# Single-residue variants of a minibinder against a Curtobacterium DUF1653 protein

The starting design was a 76-residue minibinder modelled against a DUF1653 domain-containing protein from Curtobacterium, of which the sequence below may be one domain. All structures and outcomes here were computed rather than measured, and real binding may differ.

Target: MSDDVTPGRYRHFKGGEYQVVLLAQDVETEDPVVVYQALYGEHGHWVRALADFSAHVSRDGYDGPRFVRLEA

Starting design: QRGEILSVEILSVDPYDPDDPDMAVARVRIRIRVGGRERELIGMNAEPAKTKDPRRAFRRLAYILAAVFILRELAQ

Here is the predicted structure of the unmutated complex.
């Protein structure tokens, strides 16, 4: 089952919430990246590779997705 | 109607993000010009902490974010 990342709300495993705004692709490398915005603090914009966004993490008693999609 | 990236500047780097220690995080300042008007954005870029030259990777991600903002502004 594929883990599609689409625009919507997500929670980081440490608790911060974010809005995924869009996915983009580097036309030279063809690597997809995720552009997302924090829903806390100054609402900064973030960018990282899709692979890092959708990665599985196992750390500090947590074992699961780095970001979890919240229901609309 | 023209868009250009004026600068990207790394403001700070956490080589191990306290909330996600296998990632390094940079705070970057992005300056763009669209339609003769300058805009400034603050972005956050994340890369694996083991990245050998993370400042180069952070700049590449900042340029991607800047390009996305320029394209969205031009589409108005």
């Amino acid at each position: 089952m594929s883990d599609d990342v689409t625009p919507g709300r997500y929670r980081h495993f440490k608790g911060g919430e974010y809005q995924v705004v869009l996915l983009a692709q580097d036309v030279e490398t063809e690597d997809p990246v995720v552009v997302y915005q924090a829903l806390y603090g100054e609402h900064g914009h973030w960018v990282r590779a899709l692979a890092d966004f959708s990665a599985h993490v196992s750390r500090d008693g947590y074992d699961g997705p780095r970001f979890v999609r919240l229901e609309a | 109607q023209r868009g250009e990236i004026l600068s990207v500047e790394i403001l700070s780097v956490d080589p191990y993000d306290p909330d996600d220690p296998d990632m390094a995080v940079a705070r970057v300042r992005i300056r763009i010009r669209v339609g003769g008007r300058e805009r400034e954005l603050i972005g956050m870029n994340a890369e694996p902490a083991k990245t050998k030259d993370p400042r180069r990777a952070f700049r590449r991600l900042a340029y991607i974010l800047a390009a996305v903002f320029i394209l969205r502004e031009l589409a108005q």

The binder's third strand paired with a target strand, forming backbone hydrogen bonds to target H45 and V47. Its first helix lay across target L22, D26, V33, H45 and V47, while an acidic binder loop reached target H12, F13, R59 and R66.

Each variant made one edit to the working design, meaning the best design up to that point, and was compared with it. An edit was carried forward only if it improved the prediction.

## 1. L61V

Binder L61, in the first helix, rested against target V47 and was shortened to valine. With L61V applied, predicted binding was reduced. The variant could not be placed reliably on the target, so its contacts are unknown. Valine may be too short to fill the space between the helix and the target strand.

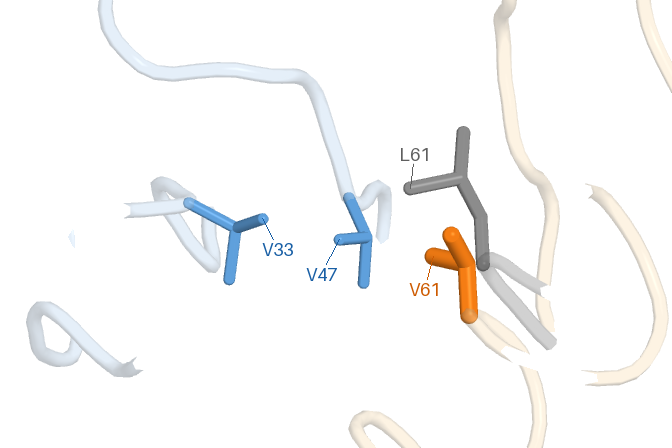
Binder edit L61V, with the old side chain in gray, the new one in orange, and target V33 and V47 in blue. Dashes in these pictures mark polar contacts in a single prediction; the text goes by what most predictions agree on, which may be fewer bonds.

## 2. N45R

Arginine replaced binder N45, a third-strand residue in contact with target V47. The computed result for N45R was a probable loss in affinity. No dependable bound arrangement emerged. One inference is that a long, charged side chain is hard to accommodate beside a nonpolar valine where the two strands meet.

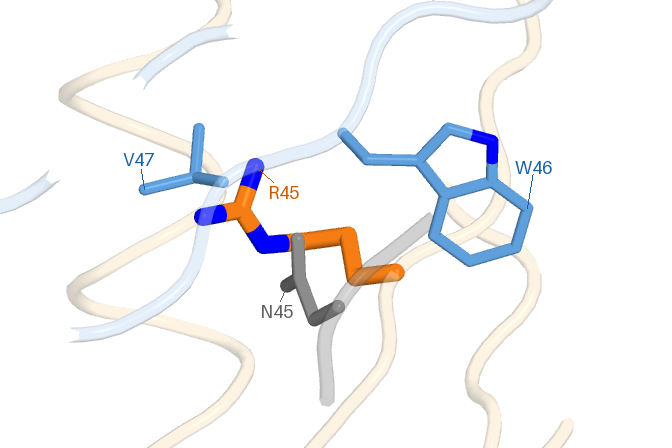
Binder edit N45R, shown with target W46 and V47.

## 3. M44N

Binder M44, in the third strand, lay against target W46 and shared backbone hydrogen bonds with target H45 and V47. Relative to the working design, M44N was predicted to favor complex formation, and it was carried forward.

Asparagine kept those contacts and added a hydrogen bond to the backbone of target H45. Elsewhere, binder R60 came into contact with target T29. The short polar amide plausibly reinforced the strand pairing with a bond that methionine had not supplied.

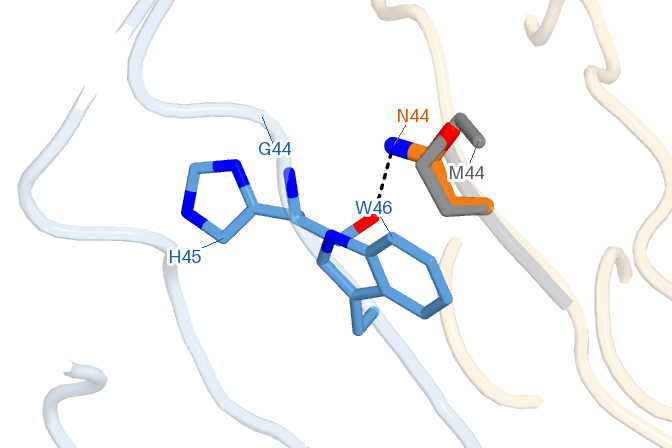
Binder edit M44N, shown with target G44, H45 and W46.

## 4. N45A

Binder N45, the strand residue lying against target V47, was trimmed to alanine. N45A gave a large improvement in predicted binding and joined M44N in the working design.

Alanine only grazed target V47, but binder L61 gained contacts with target V33 and R48, and binder D20 settled against target F13, as in the starting design. Together with the arginine result, this suggests that position 45 has little room. A small nonpolar side chain may let the surrounding surfaces seat better while avoiding the cost of burying a polar group.

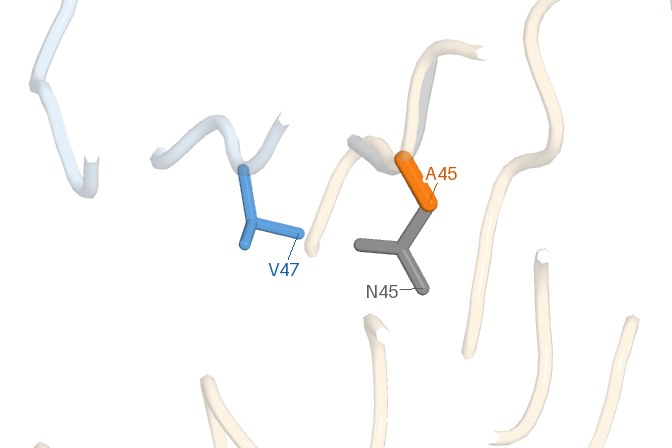
Binder edit N45A, shown with target V47.

## 5. A46W

Binder A46, next along the strand, hydrogen-bonded through its backbone to target V47 and touched target R48. With A46W applied, modelled binding was greatly reduced. The prediction gave no trustworthy placement of the binder. The bulky indole probably could not fit where the backbones must approach closely enough to pair.

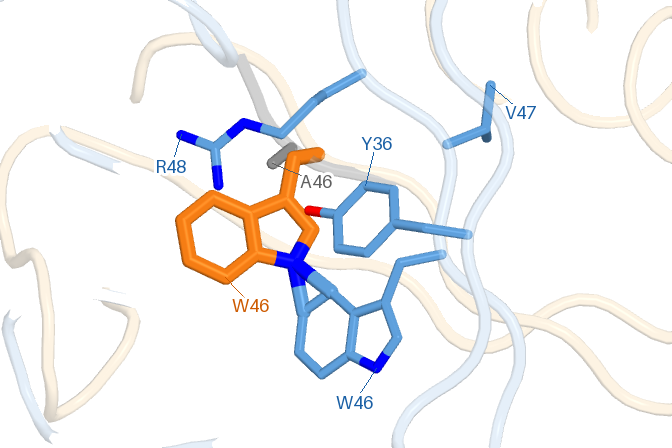
Binder edit A46W, shown with target Y36, W46, V47 and R48.

## 6. L61R

Binder L61, which now reached from the helix to target V33, V47 and R48, was changed to arginine. The prediction for L61R pointed to a loss in affinity.

Arginine still touched both target valines and formed salt bridges with target D26 and D31, while binder R72 gained a hydrogen bond to target H45. However, position 61 left target R48, and binder M23 left target R66. The new ion pairs apparently did not repay the cost of placing a charge on a largely nonpolar patch.

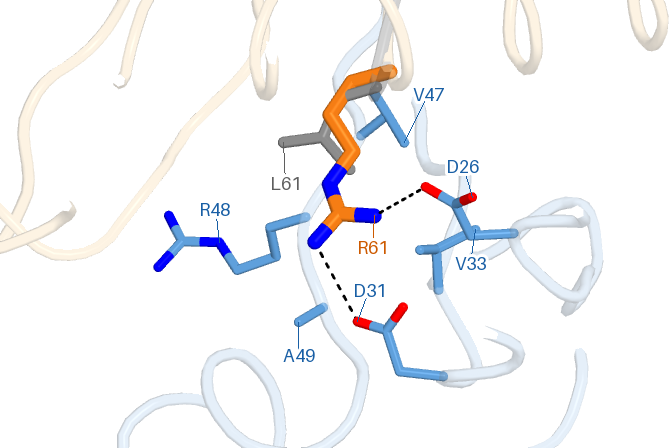
Binder edit L61R, shown with target D26, D31, V33, V47 and R48.

## 7. D20Y

Binder D20, in the acidic loop, hydrogen-bonded to target H12, lay against target H12, F13 and R66, and formed salt bridges with target R48 and R66. Compared with the working design, D20Y was expected to disfavor complex formation.

Tyrosine touched only target R59. Binder P21 lost its contact with that arginine, and binder M23 lost target R66. A large neutral ring cannot replace the charge pairing of a carboxylate, which likely explains the altered fit of the loop.

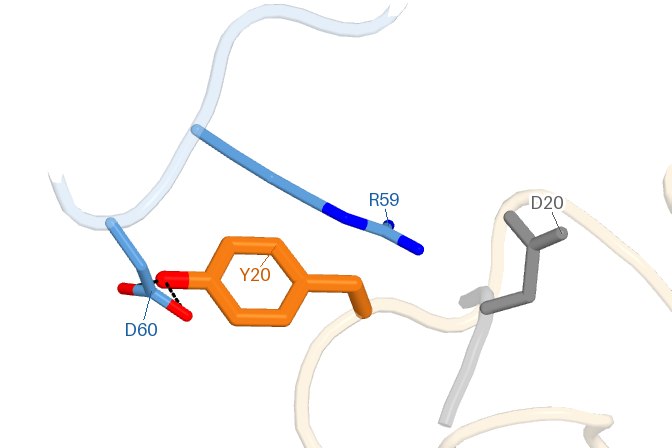
Binder edit D20Y, with the old binder laid onto the new pose and target R59 and D60 drawn.

## 8. D19E

Binder D19, a loop residue touching target K14, was lengthened to glutamate. D19E was a probable wash for predicted binding and was not retained. Glutamate only brushed target H12, F13 and K14. The charge was conserved, and the extra reach seemed to find no firm partner.

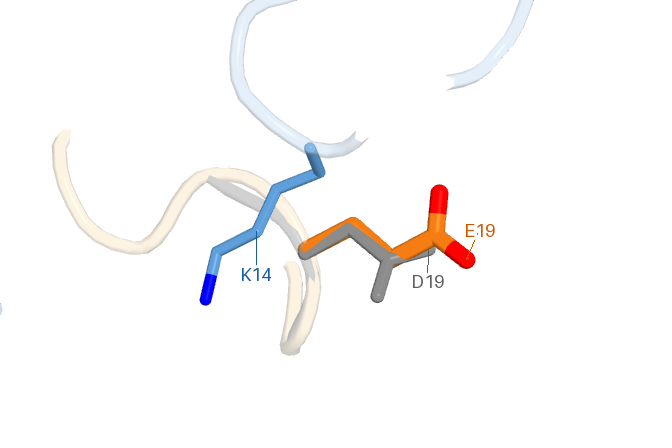
Binder edit D19E, shown with target K14.

## 9. D20A

Alanine replaced binder D20, the loop residue engaging target H12, F13, R48 and R66. With D20A applied, predicted binding fell sharply.

Alanine made no consistent contact with the target, and binder M23 again parted from target R66. Since both a large and a small neutral replacement fared worse, the carboxylate, with its hydrogen bond and salt bridges, was probably what this basic site favored.

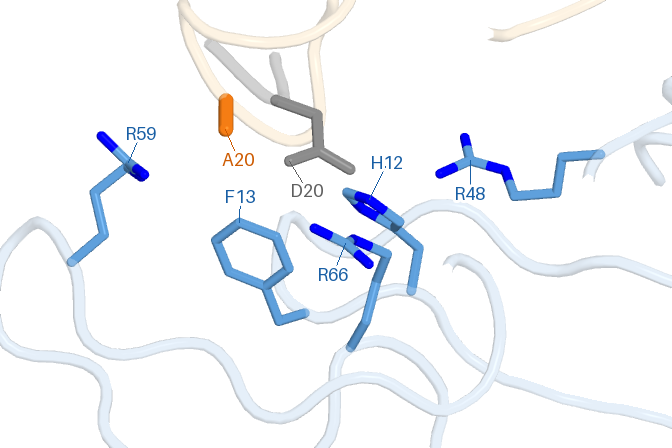
Binder edit D20A, shown with target H12, F13, R48, R59 and R66.

## 10. L65Y

Binder L65, one helical turn beyond L61, sat against target V35, H45 and V47 and was changed to tyrosine. The model indicated a probable loss in affinity for L65Y.

Tyrosine kept those partners, reached target W46 and hydrogen-bonded to target H45, while binder F69 lost touch with that histidine. These contacts do not readily explain the decline. The larger, more polar ring may have suited the space beside the target valines less well than leucine.

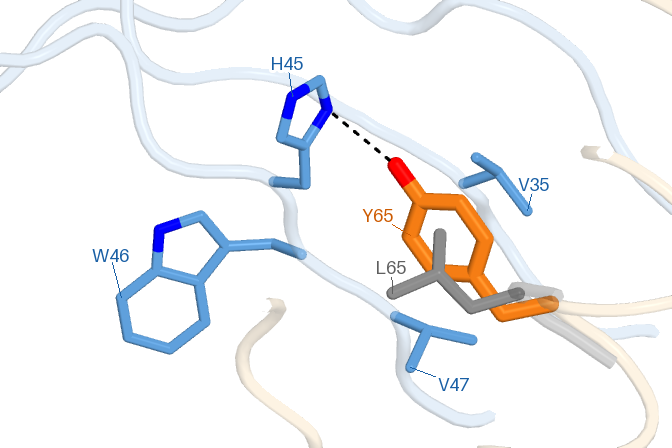
Binder edit L65Y, shown with target V35, H45, W46 and V47.

## 11. D22W

Binder D22, in the acidic loop, made only glancing contact with target R59 and R66 at this stage. Relative to the working design, D22W was predicted to disfavor complex formation strongly.

Tryptophan leaned on target R59, but binder D20 lost its packing against target F13 and R66, and binder M23 also lost target R66. Adding bulk and removing a negative charge near two arginines may have unsettled the loop, although this variant could not separate the two effects.

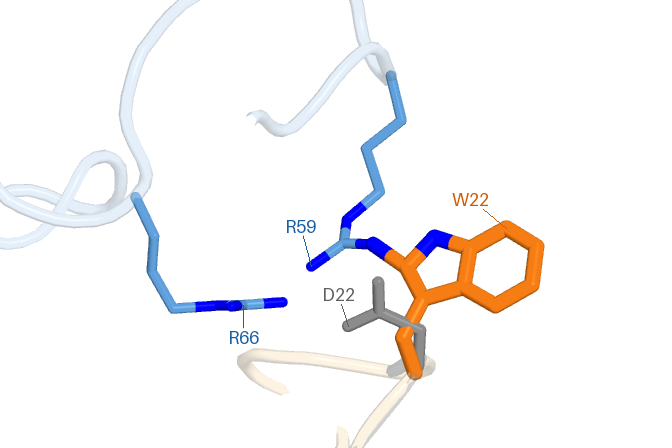
Binder edit D22W, shown with target R59 and R66.

## 12. L65T

Threonine replaced binder L65, the helix residue covering target V35, H45 and V47. L65T caused a large impairment in modelled binding.

Threonine scarcely reached the two valines. Farther away, binder D20 lost its packing against target H12 and F13, and binder M23 lost target R66. A short polar side chain likely left the nonpolar surface poorly covered. Taken with the tyrosine result, this suggests a preference for a medium-sized aliphatic residue.

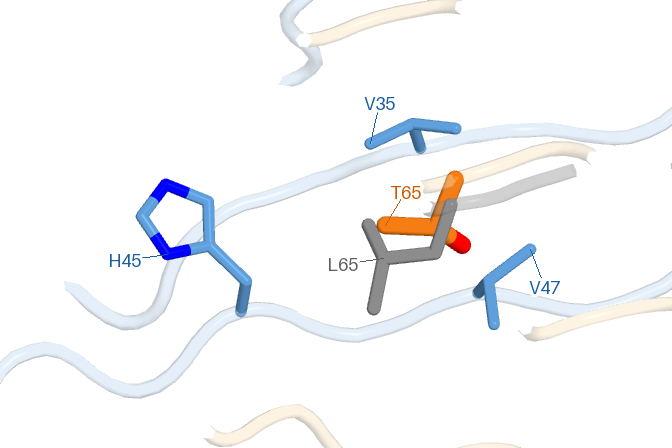
Binder edit L65T, shown with target V35, H45 and V47.

## 13. L61I

Binder L61, in contact with target V33, V47 and R48, was exchanged for its isomer, isoleucine. With L61I applied, predicted binding was maintained, and leucine stayed in the working design.

Isoleucine held only target V47, and binder D20 slipped off target F13. Unlike valine, isoleucine preserves leucine's volume, so enough nonpolar bulk against target V47 may matter more than the exact set of neighbors.

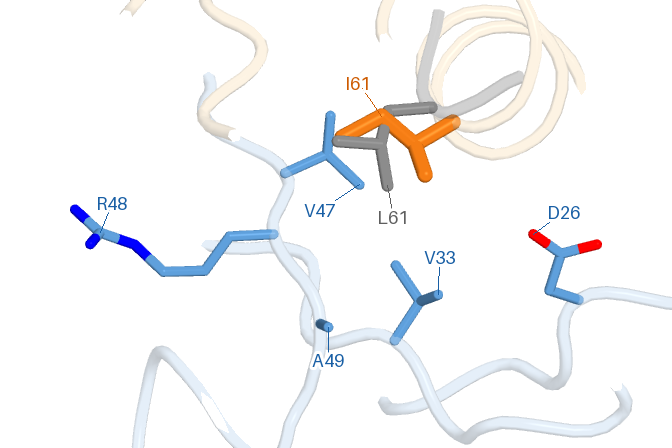
Binder edit L61I, shown with target V33, V47 and R48.

## 14. F69S

Binder F69, farther along the helix, lay against target H45 and was changed to serine. The computed result for F69S was probably no real difference in affinity, so the edit was not kept.

Serine had no lasting target contact, and binder L65 lost target V35, but binder L41 now met target H45. Either that contact compensated or the phenyl ring had contributed little.

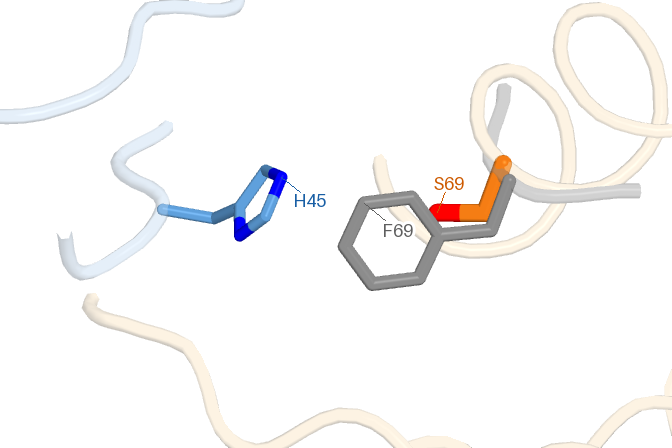
Binder edit F69S, shown with target H45.

## 15. D19W

Tryptophan replaced binder D19, the loop residue beside target K14. Compared with the working design, D19W was expected to leave complex formation unaffected, and it was not adopted. Tryptophan rested on the same lysine. As glutamate was also tolerated, neither size nor charge seemed important at this position.

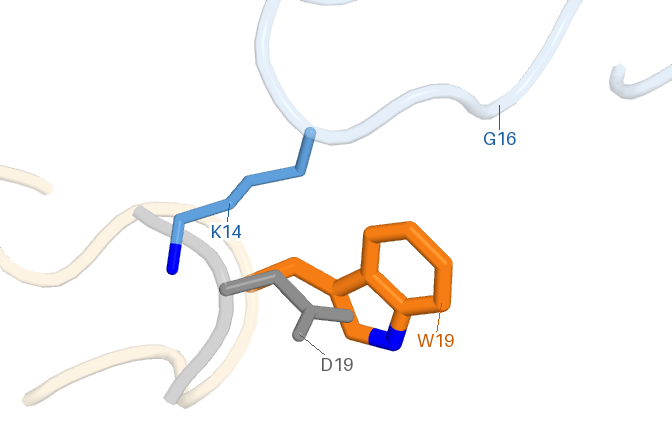
Binder edit D19W, shown with target K14 and G16.

## 16. V25A

Binder V25, in the second strand, touched target W46 and was reduced to alanine. V25A was about neutral for predicted binding, and valine was retained.

Alanine still reached target W46, and binder A46 gained a contact with the same ring, while binder D20 lost target F13. The tryptophan probably remained adequately covered despite the smaller side chain.

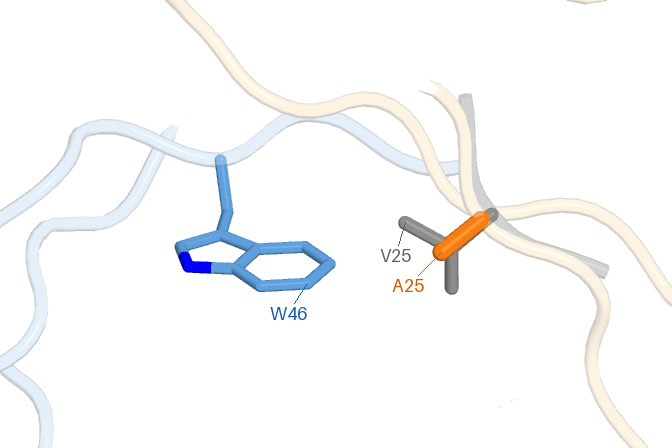
Binder edit V25A, shown with target W46.

## 17. L61P

Proline replaced binder L61, the helix residue facing target V33, V47 and R48. With L61P applied, modelled binding was greatly reduced.

Proline made only marginal contact with target V47. Binder M23 lost target R66, although binder A46 gained target W46. Proline lacks leucine's reach and has no backbone amide hydrogen, so it likely both underfilled the site and strained the helix.

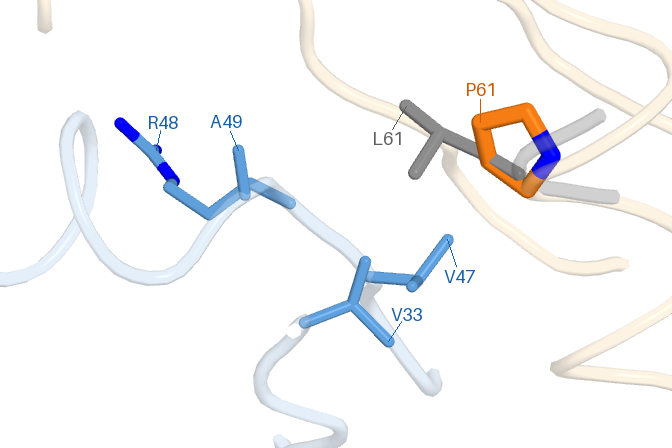
Binder edit L61P, shown with target V33, V47, R48 and A49.

## 18. E47V

Binder E47, in the third strand, lay close to the likewise negative target D52 and was changed to valine. The prediction for E47V pointed to a gain in affinity, and the edit was carried forward.

The new valine hardly touched target D52, so the benefit probably came from relieving charge repulsion more than from added packing. Valine's preference for strands may also have helped.

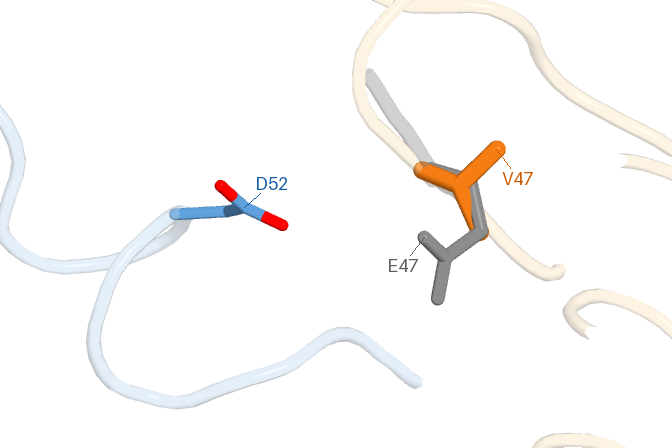
Binder edit E47V, shown with target D52.

## Final design

The best design of the series combined M44N, N45A and E47V. Its predicted binding was far better than that of the starting design, and its interface was modelled with confidence.

Final design: QRGEILSVEILSVDPYDPDDPDMAVARVRIRIRVGGRERELIGNAAVPAKTKDPRRAFRRLAYILAAVFILRELAQ

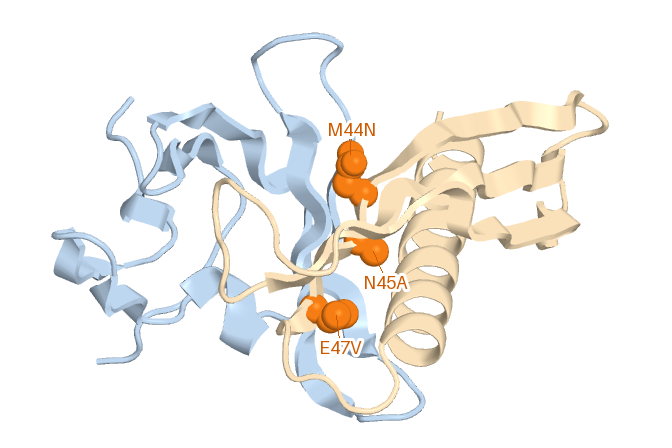
The whole final complex, with the target in pale blue, the binder in pale orange and the side chains that differ from the start as orange spheres.

## What the predictions favor against this target

At the center of the interface, the predictions favored a binder strand paired with the backbone of target H45 and V47 and carrying compact side chains. Asparagine at binder position 44 added a hydrogen bond, alanine suited positions 45 and 46, and uncharged valine did better than glutamate at position 47, near target D52.

On the binder helix, they favored leucine or isoleucine at position 61, against target V47, and leucine at position 65, over target V35 and V47. In the binder loop, they favored aspartate at position 20, facing target H12, R48 and R66, and aspartate over tryptophan at position 22, near target R59. Binder positions 19, 25 and 69 tolerated the replacements tried.

The changes predicted to be unfavorable were added bulk at binder positions 22, 45 or 46, loss of the carboxylate at 20, and shorter, polar or helix-breaking residues in the nonpolar patch formed by 61 and 65. At those two helix positions, even new salt bridges or hydrogen bonds did not make up for losing a well-fitted aliphatic side chain.